Interviewer: The target is the nitrogenase-stabilizing/protective protein NifW from Hydrogenobacter.

Target sequence: MGILEELQRLKDAEDFFDYFGIDYDERVVKPYRLHILKKFSLYVKEIFESQKELDDEKLRIMLKEGLKKAYETFLTSNPIKERVFKVHKDTMPLRDDGKKV

Starting antibody Fv, numbered sequentially along each chain: VH: QVQLVQSGAEVKKPGASVKVSCKASGYKFKWYVLHWVRQAPGQGLEWMGETFVIFGVETYNEKFKGKATMTRDTSTSTAYMELSSLRSEDTAVYYCTILDLLRLDLRYWGQGTLVTVSS VL: DIVMTQTPLSLSVTPGQPASISCRSSQSLVSSNGVTLLEWYLQKPGQSPKLLIYKASNRASGVPDRFSGSGSGTDFTLKISRVEAEDVGVYYCFQKVQTPFTFGQGTKLEIK

Backbone model:
Amino acid sequence: MGILEELQRLKDAEDFFDYFGIDYDERVVKPYRLHILKKFSLYVKEIFESQKELDDEKLRIMLKEGLKKAYETFLTSNPIKERVFKVHKDTMPLRDDGKKV
Amino acid sequence: QVQLVQSGAEVKKPGASVKVSCKASGYKFKWYVLHWVRQAPGQGLEWMGETFVIFGVETYNEKFKGKATMTRDTSTSTAYMELSSLRSEDTAVYYCTILDLLRLDLRYWGQGTLVTVSS
Amino acid sequence: DIVMTQTPLSLSVTPGQPASISCRSSQSLVSSNGVTLLEWYLQKPGQSPKLLIYKASNRASGVPDRFSGSGSGTDFTLKISRVEAEDVGVYYCFQKVQTPFTFGQGTKLEIK
Repeated sequence: MGILEELQRLKDAEDFFDYFGIDYDERVVKPYRLHILKKFSLYVKEIFESQKELDDEKLRIMLKEGLKKAYETFLTSNPIKERVFKVHKDTMPLRDDGKKV
Repeated sequence: QVQLVQSGAEVKKPGASVKVSCKASGYKFKWYVLHWVRQAPGQGLEWMGETFVIFGVETYNEKFKGKATMTRDTSTSTAYMELSSLRSEDTAVYYCTILDLLRLDLRYWGQGTLVTVSS
Repeated sequence: DIVMTQTPLSLSVTPGQPASISCRSSQSLVSSNGVTLLEWYLQKPGQSPKLLIYKASNRASGVPDRFSGSGSGTDFTLKISRVEAEDVGVYYCFQKVQTPFTFGQGTKLEIK
């Protein structure tokens, strides 16, 4: 089964991270999943527009990197993350909205 | 192979709403971006926005935010565009078009849906 | 918004003669990956638009080789080496590098 067929069976944003084996912070992903998917969709468009044909292994590598970039770019701009590292250094989990409890 | 079949022509009064549908037949794959393009009578083409179907992510031309609402139903392979608070200047042919992300050299266009807004 | 300016807006051509349509963009159409996201469409009378050229210079599937696209950055040209009767319609350039995606005003091609 090709990677695109496998990916279209996934339901939630977290499933894409799990599929690619990308470590992620649920406190960032849960509240911002649509923003991350929006950014990822832009990388996916760029990948397909830049290549005429891709084998599944090359496509898997490029898609994984795209999702990783989407997450990491948003992570560095996320004021919640900065607040967690500088003000809230305890082990308290994020609330469902991704804000420090 | 892939066909885009749009809903039929609509005649509406100002202030009404209309929902145009676009069904993709002959294709089961969800890896495509569906665009909406309008053409007012005697005018050129104007891009309204897009839906990346597998993610359910929309990008609107700012001109149409608040006017157009794009949705999709992956189980029926149908995309929708609803136009609200219709005015006479919304009279146009509305096209859907699919990008096949697996084939960069192919485009699929619906036949167009004429929406006429008149008193 | 990226403004796409076509010249001429109308073109009358004798069958068998060449035609050339220019498209100029207000900003570069080269994406961050170095890909030029410029397309050409033909809308024949009474029909939906049809892709002719993608990535500035690649012919779409089924498009005759008398059509060619060229250009880079902000200046693009569609050429028809020998115009045929079925080539009549309105030609549009279109950018997909930055939302909102935008079309040129169109160039109507007629047979003289």

Designer: All structures and binding changes here are computed, not measured, and reflect how a structure prediction model judges each variant's interface.

Interviewer: The first mutant is LC K55→Y/K96→Y, in CDR-L2 and CDR-L3. What happens?

Designer: It is predicted to bind far more weakly. In the starting design, LC K55 hydrogen-bonds to the backbone of the target's E49, and LC K96 forms a salt bridge with its side chain. Tyrosines remove the positive charge around that acid and add bulk. The mutant cannot be placed reliably, so this explanation is an inference, and the starting sequence remains the working design.

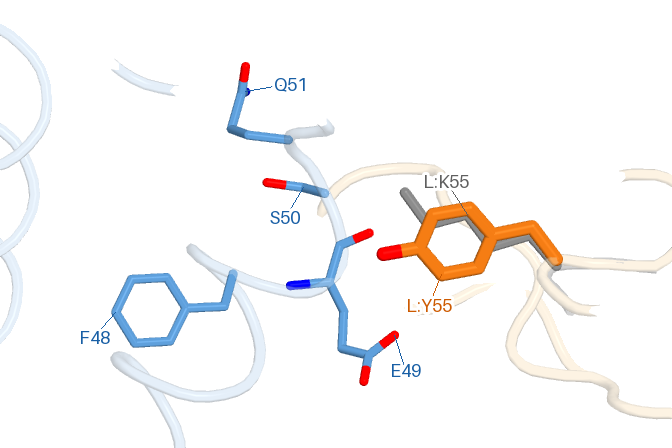
LC K55→Y overlaid on the earlier pose near target F48, E49, S50 and Q51, with the old side chain gray, the new one orange and the target blue. Only one of the repeated predictions is pictured each time, with dashes for its possible hydrogen bonds; the text follows the consensus of the predictions, so the two can differ.

Interviewer: What about LC N33→S, in CDR-L1?

Designer: That is predicted to boost binding. The asparagine only grazes target E46 and S50, whereas the serine rests against E46. The pose shifts and neighboring LC S32 gains a hydrogen bond to E46, although HC K30 and LC K55 lose some packing. The smaller side chain probably lets the loop settle against this helix. This becomes the working design.

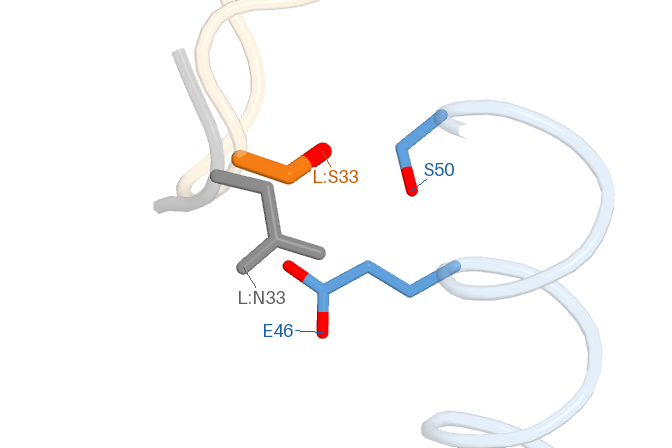
LC N33→S beside target E46 and S50.

Interviewer: And HC K28→T/K30→N, in CDR-H1?

Designer: The modelled interaction is essentially unchanged. Position 28 is peripheral with either residue, and HC N30 keeps the hydrogen bond to target Q8 because it comes from the binder's backbone. Neither lysine seems essential, but the pair is not carried forward.

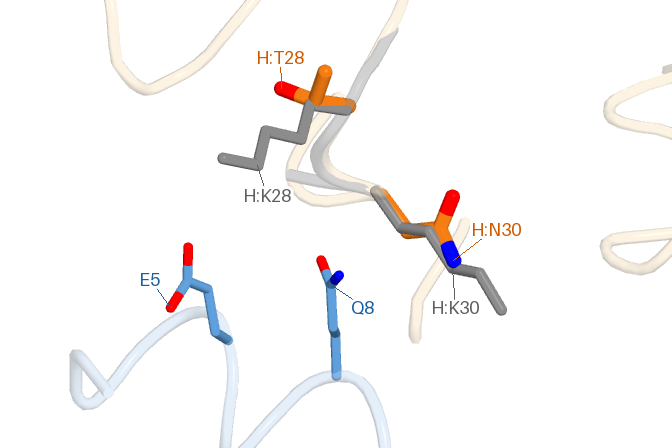
HC K28→T/K30→N near target E5 and Q8.

Interviewer: How does HC F55→V/T59→P fare in CDR-H2?

Designer: There is a large predicted loss, so it is dropped. HC F55 lies against target F16, F40, S41 and V44, a mostly hydrophobic patch that valine is probably too short to fill. HC T59 hardly reaches target K38, but proline could distort the loop. No dependable pose emerges, and either replacement may contribute.

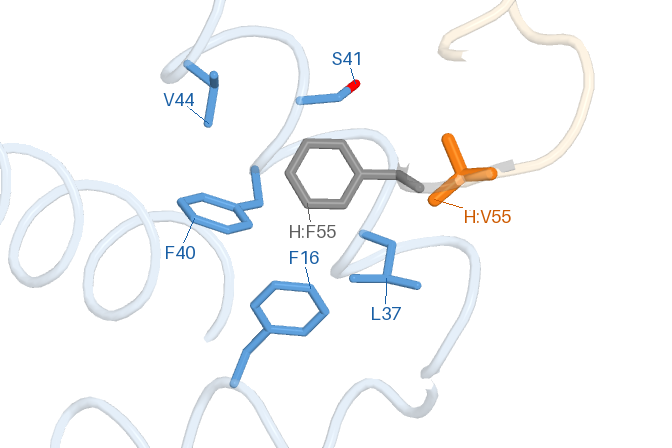
HC F55→V overlaid on the earlier pose, with target F16, L37, F40, S41 and V44.

Interviewer: Next is HC F29→V/E58→D.

Designer: It is predicted to be tolerated, with no real gain, and the working design stands. HC F29 leans on target E5, while the valine just brushes Q8. Either acid at HC 58 makes only marginal contact with target K38. The ring at 29 appears dispensable.

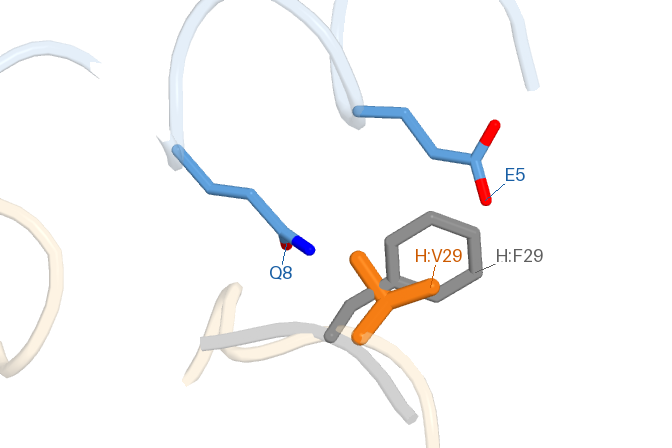
HC F29→V near target E5 and Q8.

Interviewer: What does HC W31→E do in CDR-H1?

Designer: The modelled interaction gets much weaker. The tryptophan hydrogen-bonds to the backbone of target L4 and nestles among L4, L7, V44 and F48, spanning separate helices. Glutamate keeps only the contact with L4. Trading a broad ring for a charge at such an oily site is the likely cost, so the tryptophan stays.

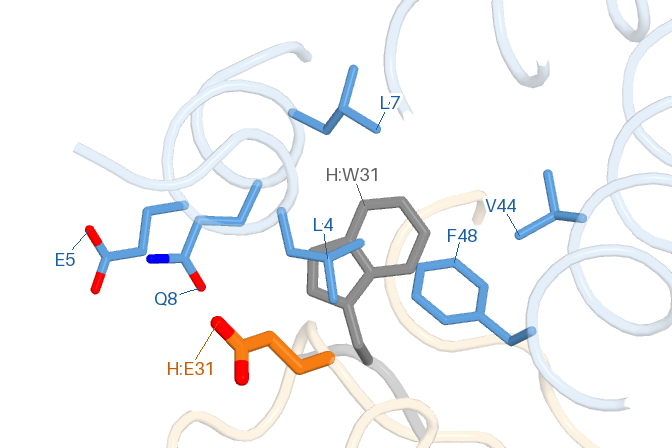
HC W31→E among target L4, L7, V44 and F48.

Interviewer: And HC F29→N/I54→L?

Designer: This mutant is predicted to bind more tightly and becomes the working design. HC N29 gives up the contact with target E5 and merely skims Q8. Leucine at HC 54 sits against Q8, as isoleucine did, and HC K30 regains its packing there. The fit around Q8 may be better, but the contacts change little and neither replacement can take the credit alone.

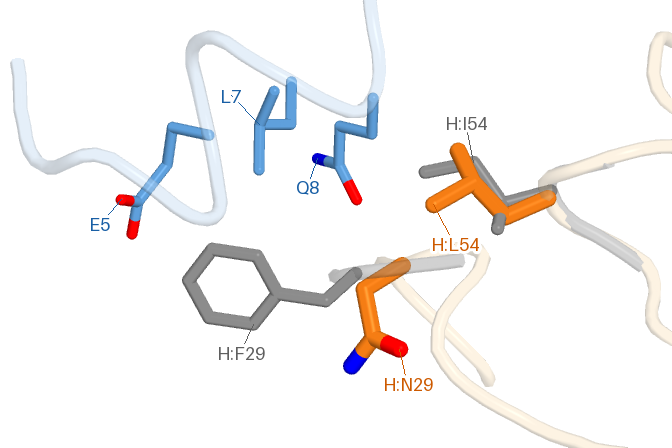
HC F29→N/I54→L near target E5, L7 and Q8.

Interviewer: What comes of HC F52→I with LC V35→M?

Designer: The pair is predicted to diminish binding and is set aside. HC F52, in CDR-H2, covers target S41, V44 and K45; isoleucine no longer reaches V44, and HC W31 loses touch with it too. The methionine in CDR-L1 adds target E49 to the existing contact with S50. Poorer coverage of V44 is a plausible cause, though the methionine may share the blame.

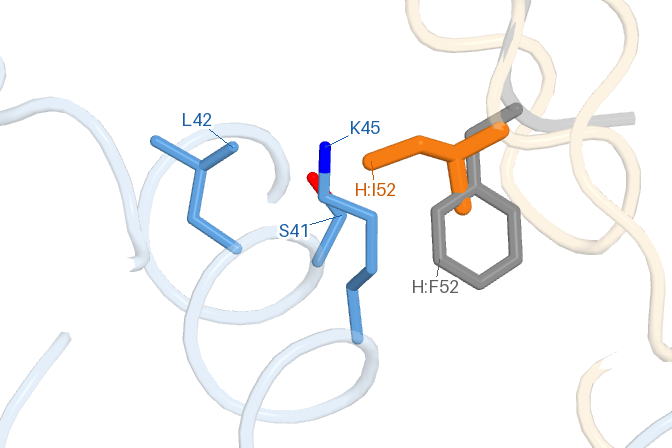
HC F52→I near target S41, L42 and K45, with the old binder overlaid on the new pose.

Interviewer: How about HC L54→P/V57→I, both in CDR-H2?

Designer: Predicted binding stays about level. Proline lets go of target Q8, and isoleucine keeps L37 and K38 but not L34. The HC W31 contact with V44 and the HC E58 backbone bond to K38 also disappear. The contacts don't explain why this costs so little. The working design is unchanged.

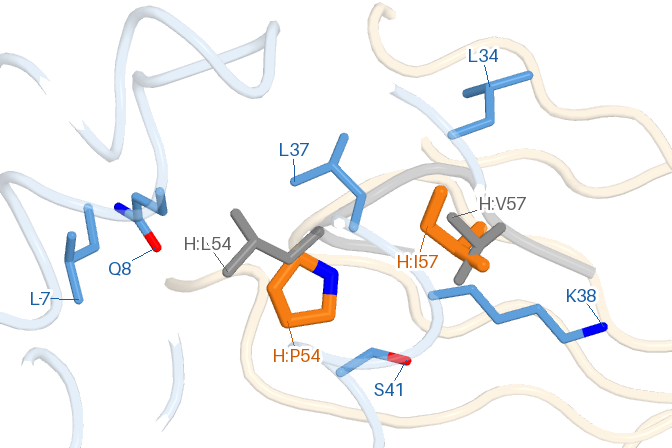
HC L54→P/V57→I with target Q8, L34, L37 and K38.

Interviewer: What about HC F55→S on its own?

Designer: It is predicted to be damaging. Serine makes a hydrogen bond to target S41 but abandons F16, L37, F40 and V44, and HC F52 slips off K45. A small polar group apparently cannot replace the surface that the ring buries, so phenylalanine is retained.

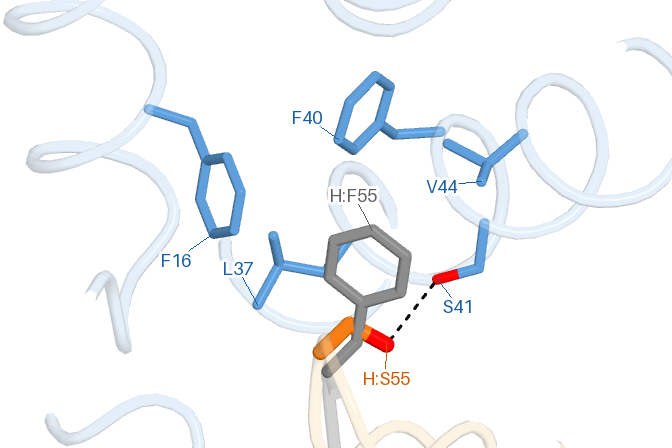
HC F55→S facing target F16, L37, F40, S41 and V44.

Interviewer: On the light chain, what does L37→S/Y54→I do?

Designer: It makes no appreciable difference to predicted binding and is not adopted. LC L37, in CDR-L1, lies against target E49, which serine scarcely reaches. LC 54 is a framework position with no consistent target contact in either form. The leucine's contact with E49 seems to be worth little.

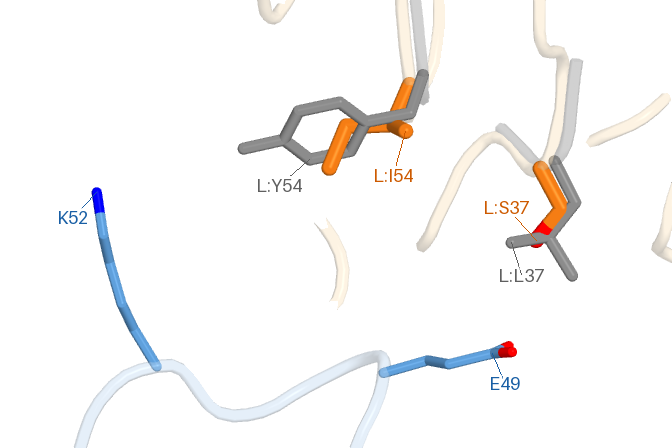
LC L37→S/Y54→I near target E49 and K52.

Interviewer: And HC K30→L/Y32→Q, in CDR-H1?

Designer: That gives a predicted gain and becomes the working design. Leucine loses the lysine's hydrogen bond to the backbone of target Q8, but keeps its own backbone bond and still lies against Q8. HC W31 now touches Q8 as well. Neither residue at HC 32 steadily contacts the target, so any effect there is probably indirect. The loop may sit more snugly, though the replacements cannot be judged separately.

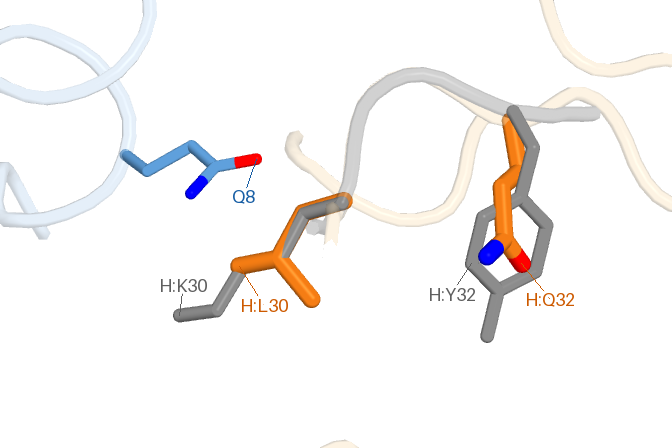
HC K30→L/Y32→Q near target Q8.

Interviewer: What happens with HC F52→V alone?

Designer: The mutant is predicted to bind more weakly, so the ring stays. Valine keeps target S41 but falls short of V44 and K45. Together with the isoleucine mutant, this suggests that a short, branched side chain cannot span this part of the helix.

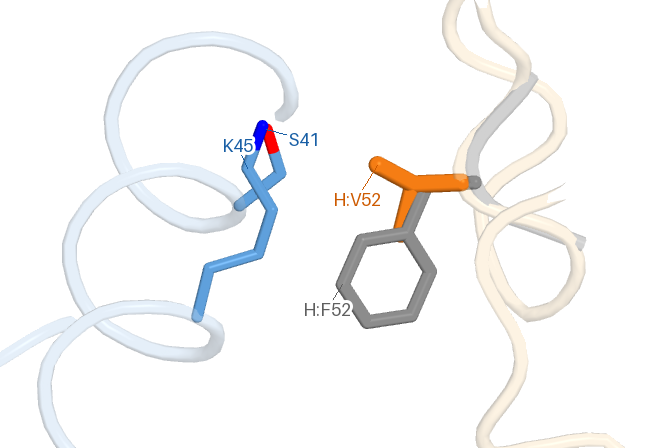
HC F52→V near target S41 and K45, with the old binder overlaid on the new pose.

Interviewer: Next comes HC E58→I/L102→R.

Designer: The prediction is roughly neutral, and the pair is not kept. Arginine in CDR-H3 holds on to target L4 and gains a salt bridge with E5, but leaves F48. HC 58 loses its backbone bond to K38, and the salt bridge between LC K96 and target E49 goes too. The new charge pairing may simply offset those losses.

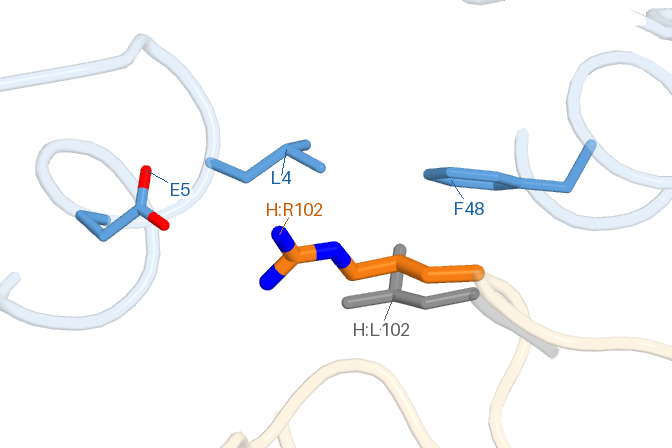
HC L102→R with target L4, E5 and F48.

Interviewer: How does HC L30→T/V57→L turn out?

Designer: The modelled interaction gets weaker, and the working design stands. Threonine preserves the backbone bond to target Q8 but not the packing against it. Leucine at HC 57 meets L37 and K38 just as valine does, and HC T59 gains a hydrogen bond to K38. The lost fit at Q8 may be responsible, although a cost from the bulkier 57 is also possible.

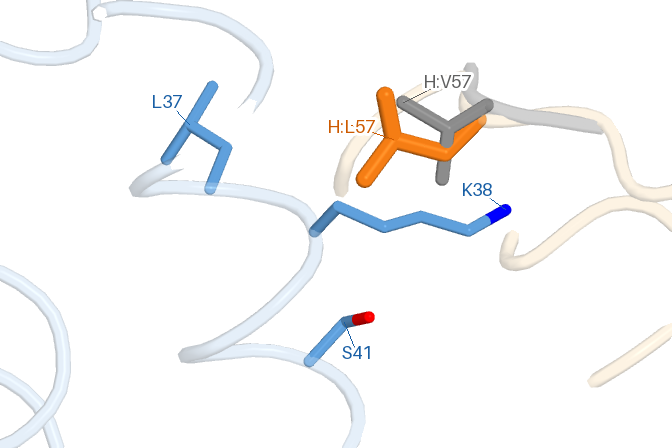
HC V57→L near target L37, K38 and S41, with the old binder overlaid on the new pose.

Interviewer: What about HC L101→N with LC S32→R?

Designer: This is predicted to be severely damaging and is dropped. HC L101, in CDR-H3, rests on target K45 and F48, while asparagine only glances off F48. The arginine turns a hydrogen bond with target E46 into a salt bridge, yet HC W31, HC F55 and LC K55 all lose contacts. Losing nonpolar cover over F48 could explain it, as could crowding by the arginine.

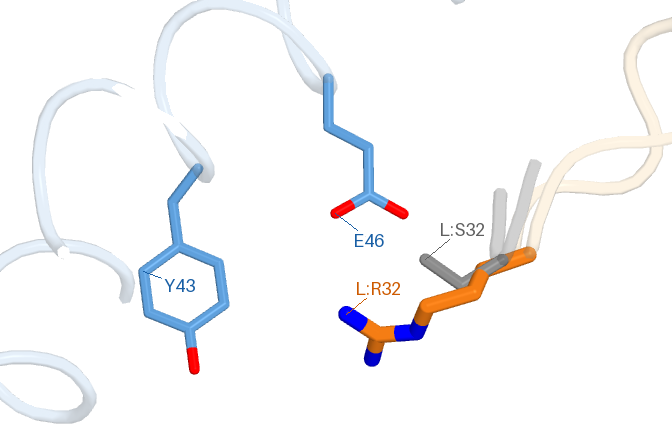
LC S32→R near target Y43 and E46.

Interviewer: And HC L101→W/L104→N, both in CDR-H3?

Designer: That mutant is predicted to bind much more weakly, so both leucines stay. Tryptophan keeps target K45 and F48 and extends to V44, but HC F55 loses V44 and HC W31 loses Q8. Asparagine trades packing against E49 for a hydrogen bond to the F48 backbone. The big ring may crowd its neighbors, or position 104 may need its nonpolar side chain.

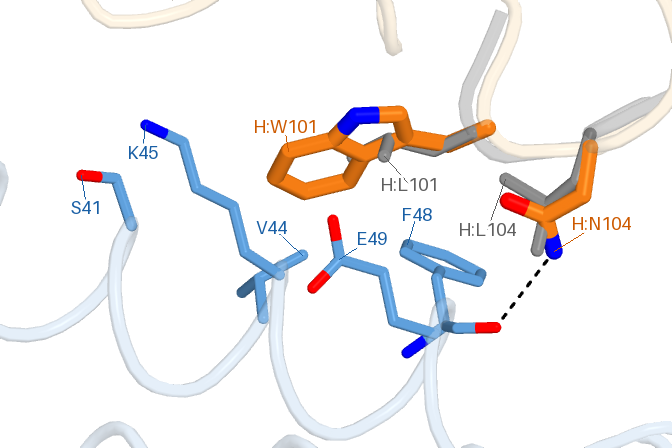
HC L101→W/L104→N with target V44, K45, F48 and E49, with the old binder overlaid on the new pose.

Interviewer: What does HC L30→N/V33→L do?

Designer: It brings a predicted loss and is not adopted. Like threonine, asparagine keeps only the backbone bond to target Q8, and HC W31 also loses Q8. Leucine at HC 33 still meets target K45, but HC L101 no longer does. Asparagine was tolerated earlier, when it replaced a lysine that wasn't packed against Q8. That fits a benefit from packing there, though crowding at 33 may contribute.

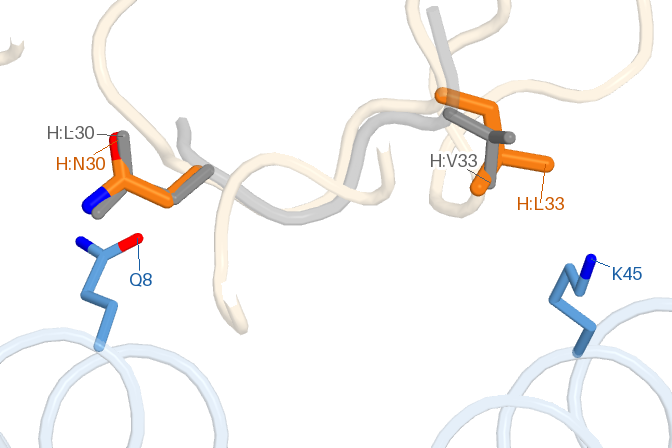
HC L30→N/V33→L near target Q8 and K45.

Interviewer: Which design is best overall?

Designer: The one carrying HC F29→N/K30→L/Y32→Q/I54→L and LC N33→S. It is predicted to bind far more tightly than the starting design, with a confidently modelled interface.

Final sequence: VH: QVQLVQSGAEVKKPGASVKVSCKASGYKNLWQVLHWVRQAPGQGLEWMGETFVLFGVETYNEKFKGKATMTRDTSTSTAYMELSSLRSEDTAVYYCTILDLLRLDLRYWGQGTLVTVSS VL: DIVMTQTPLSLSVTPGQPASISCRSSQSLVSSSGVTLLEWYLQKPGQSPKLLIYKASNRASGVPDRFSGSGSGTDFTLKISRVEAEDVGVYYCFQKVQTPFTFGQGTKLEIK

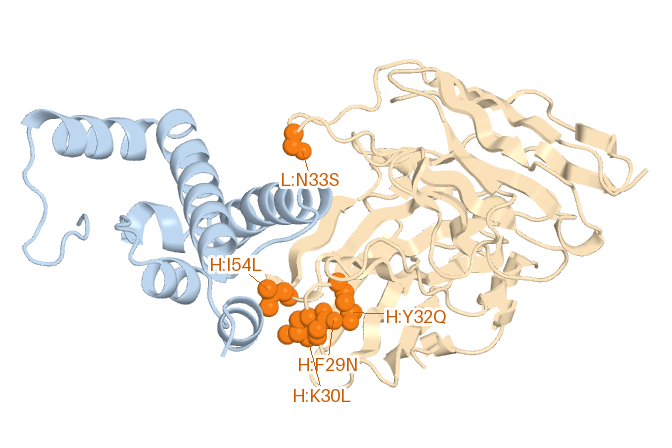
The final complex, with the target pale blue, the binder pale orange and side chains that differ from the start as orange spheres.

Interviewer: So what does this target want from a binder?

Designer: The predictions favor large aromatic side chains on its hydrophobic helical face. HC W31 covers target L4, L7, V44 and F48; HC F55 covers F16, L37, F40 and V44; and HC F52 spans S41, V44 and K45. Single replacements support keeping each of these rings. Leucines at HC 101 and 104 also look preferable, beside target F48 and E49, though that evidence comes from paired replacements.

Around this core, the favored design has serine at LC 33 against target E46 and, less certainly, leucine at HC 30 against Q8. It retains HC E50 opposite target K45, a pairing never varied, and LC K55 and K96 around target E49. HC 28, 29 and 58 and LC 37 appear more permissive.

The predictions argue against shrinking the aromatic anchors or making them polar, replacing both of those light-chain lysines with tyrosine, and giving up close nonpolar packing for a new hydrogen bond or salt bridge.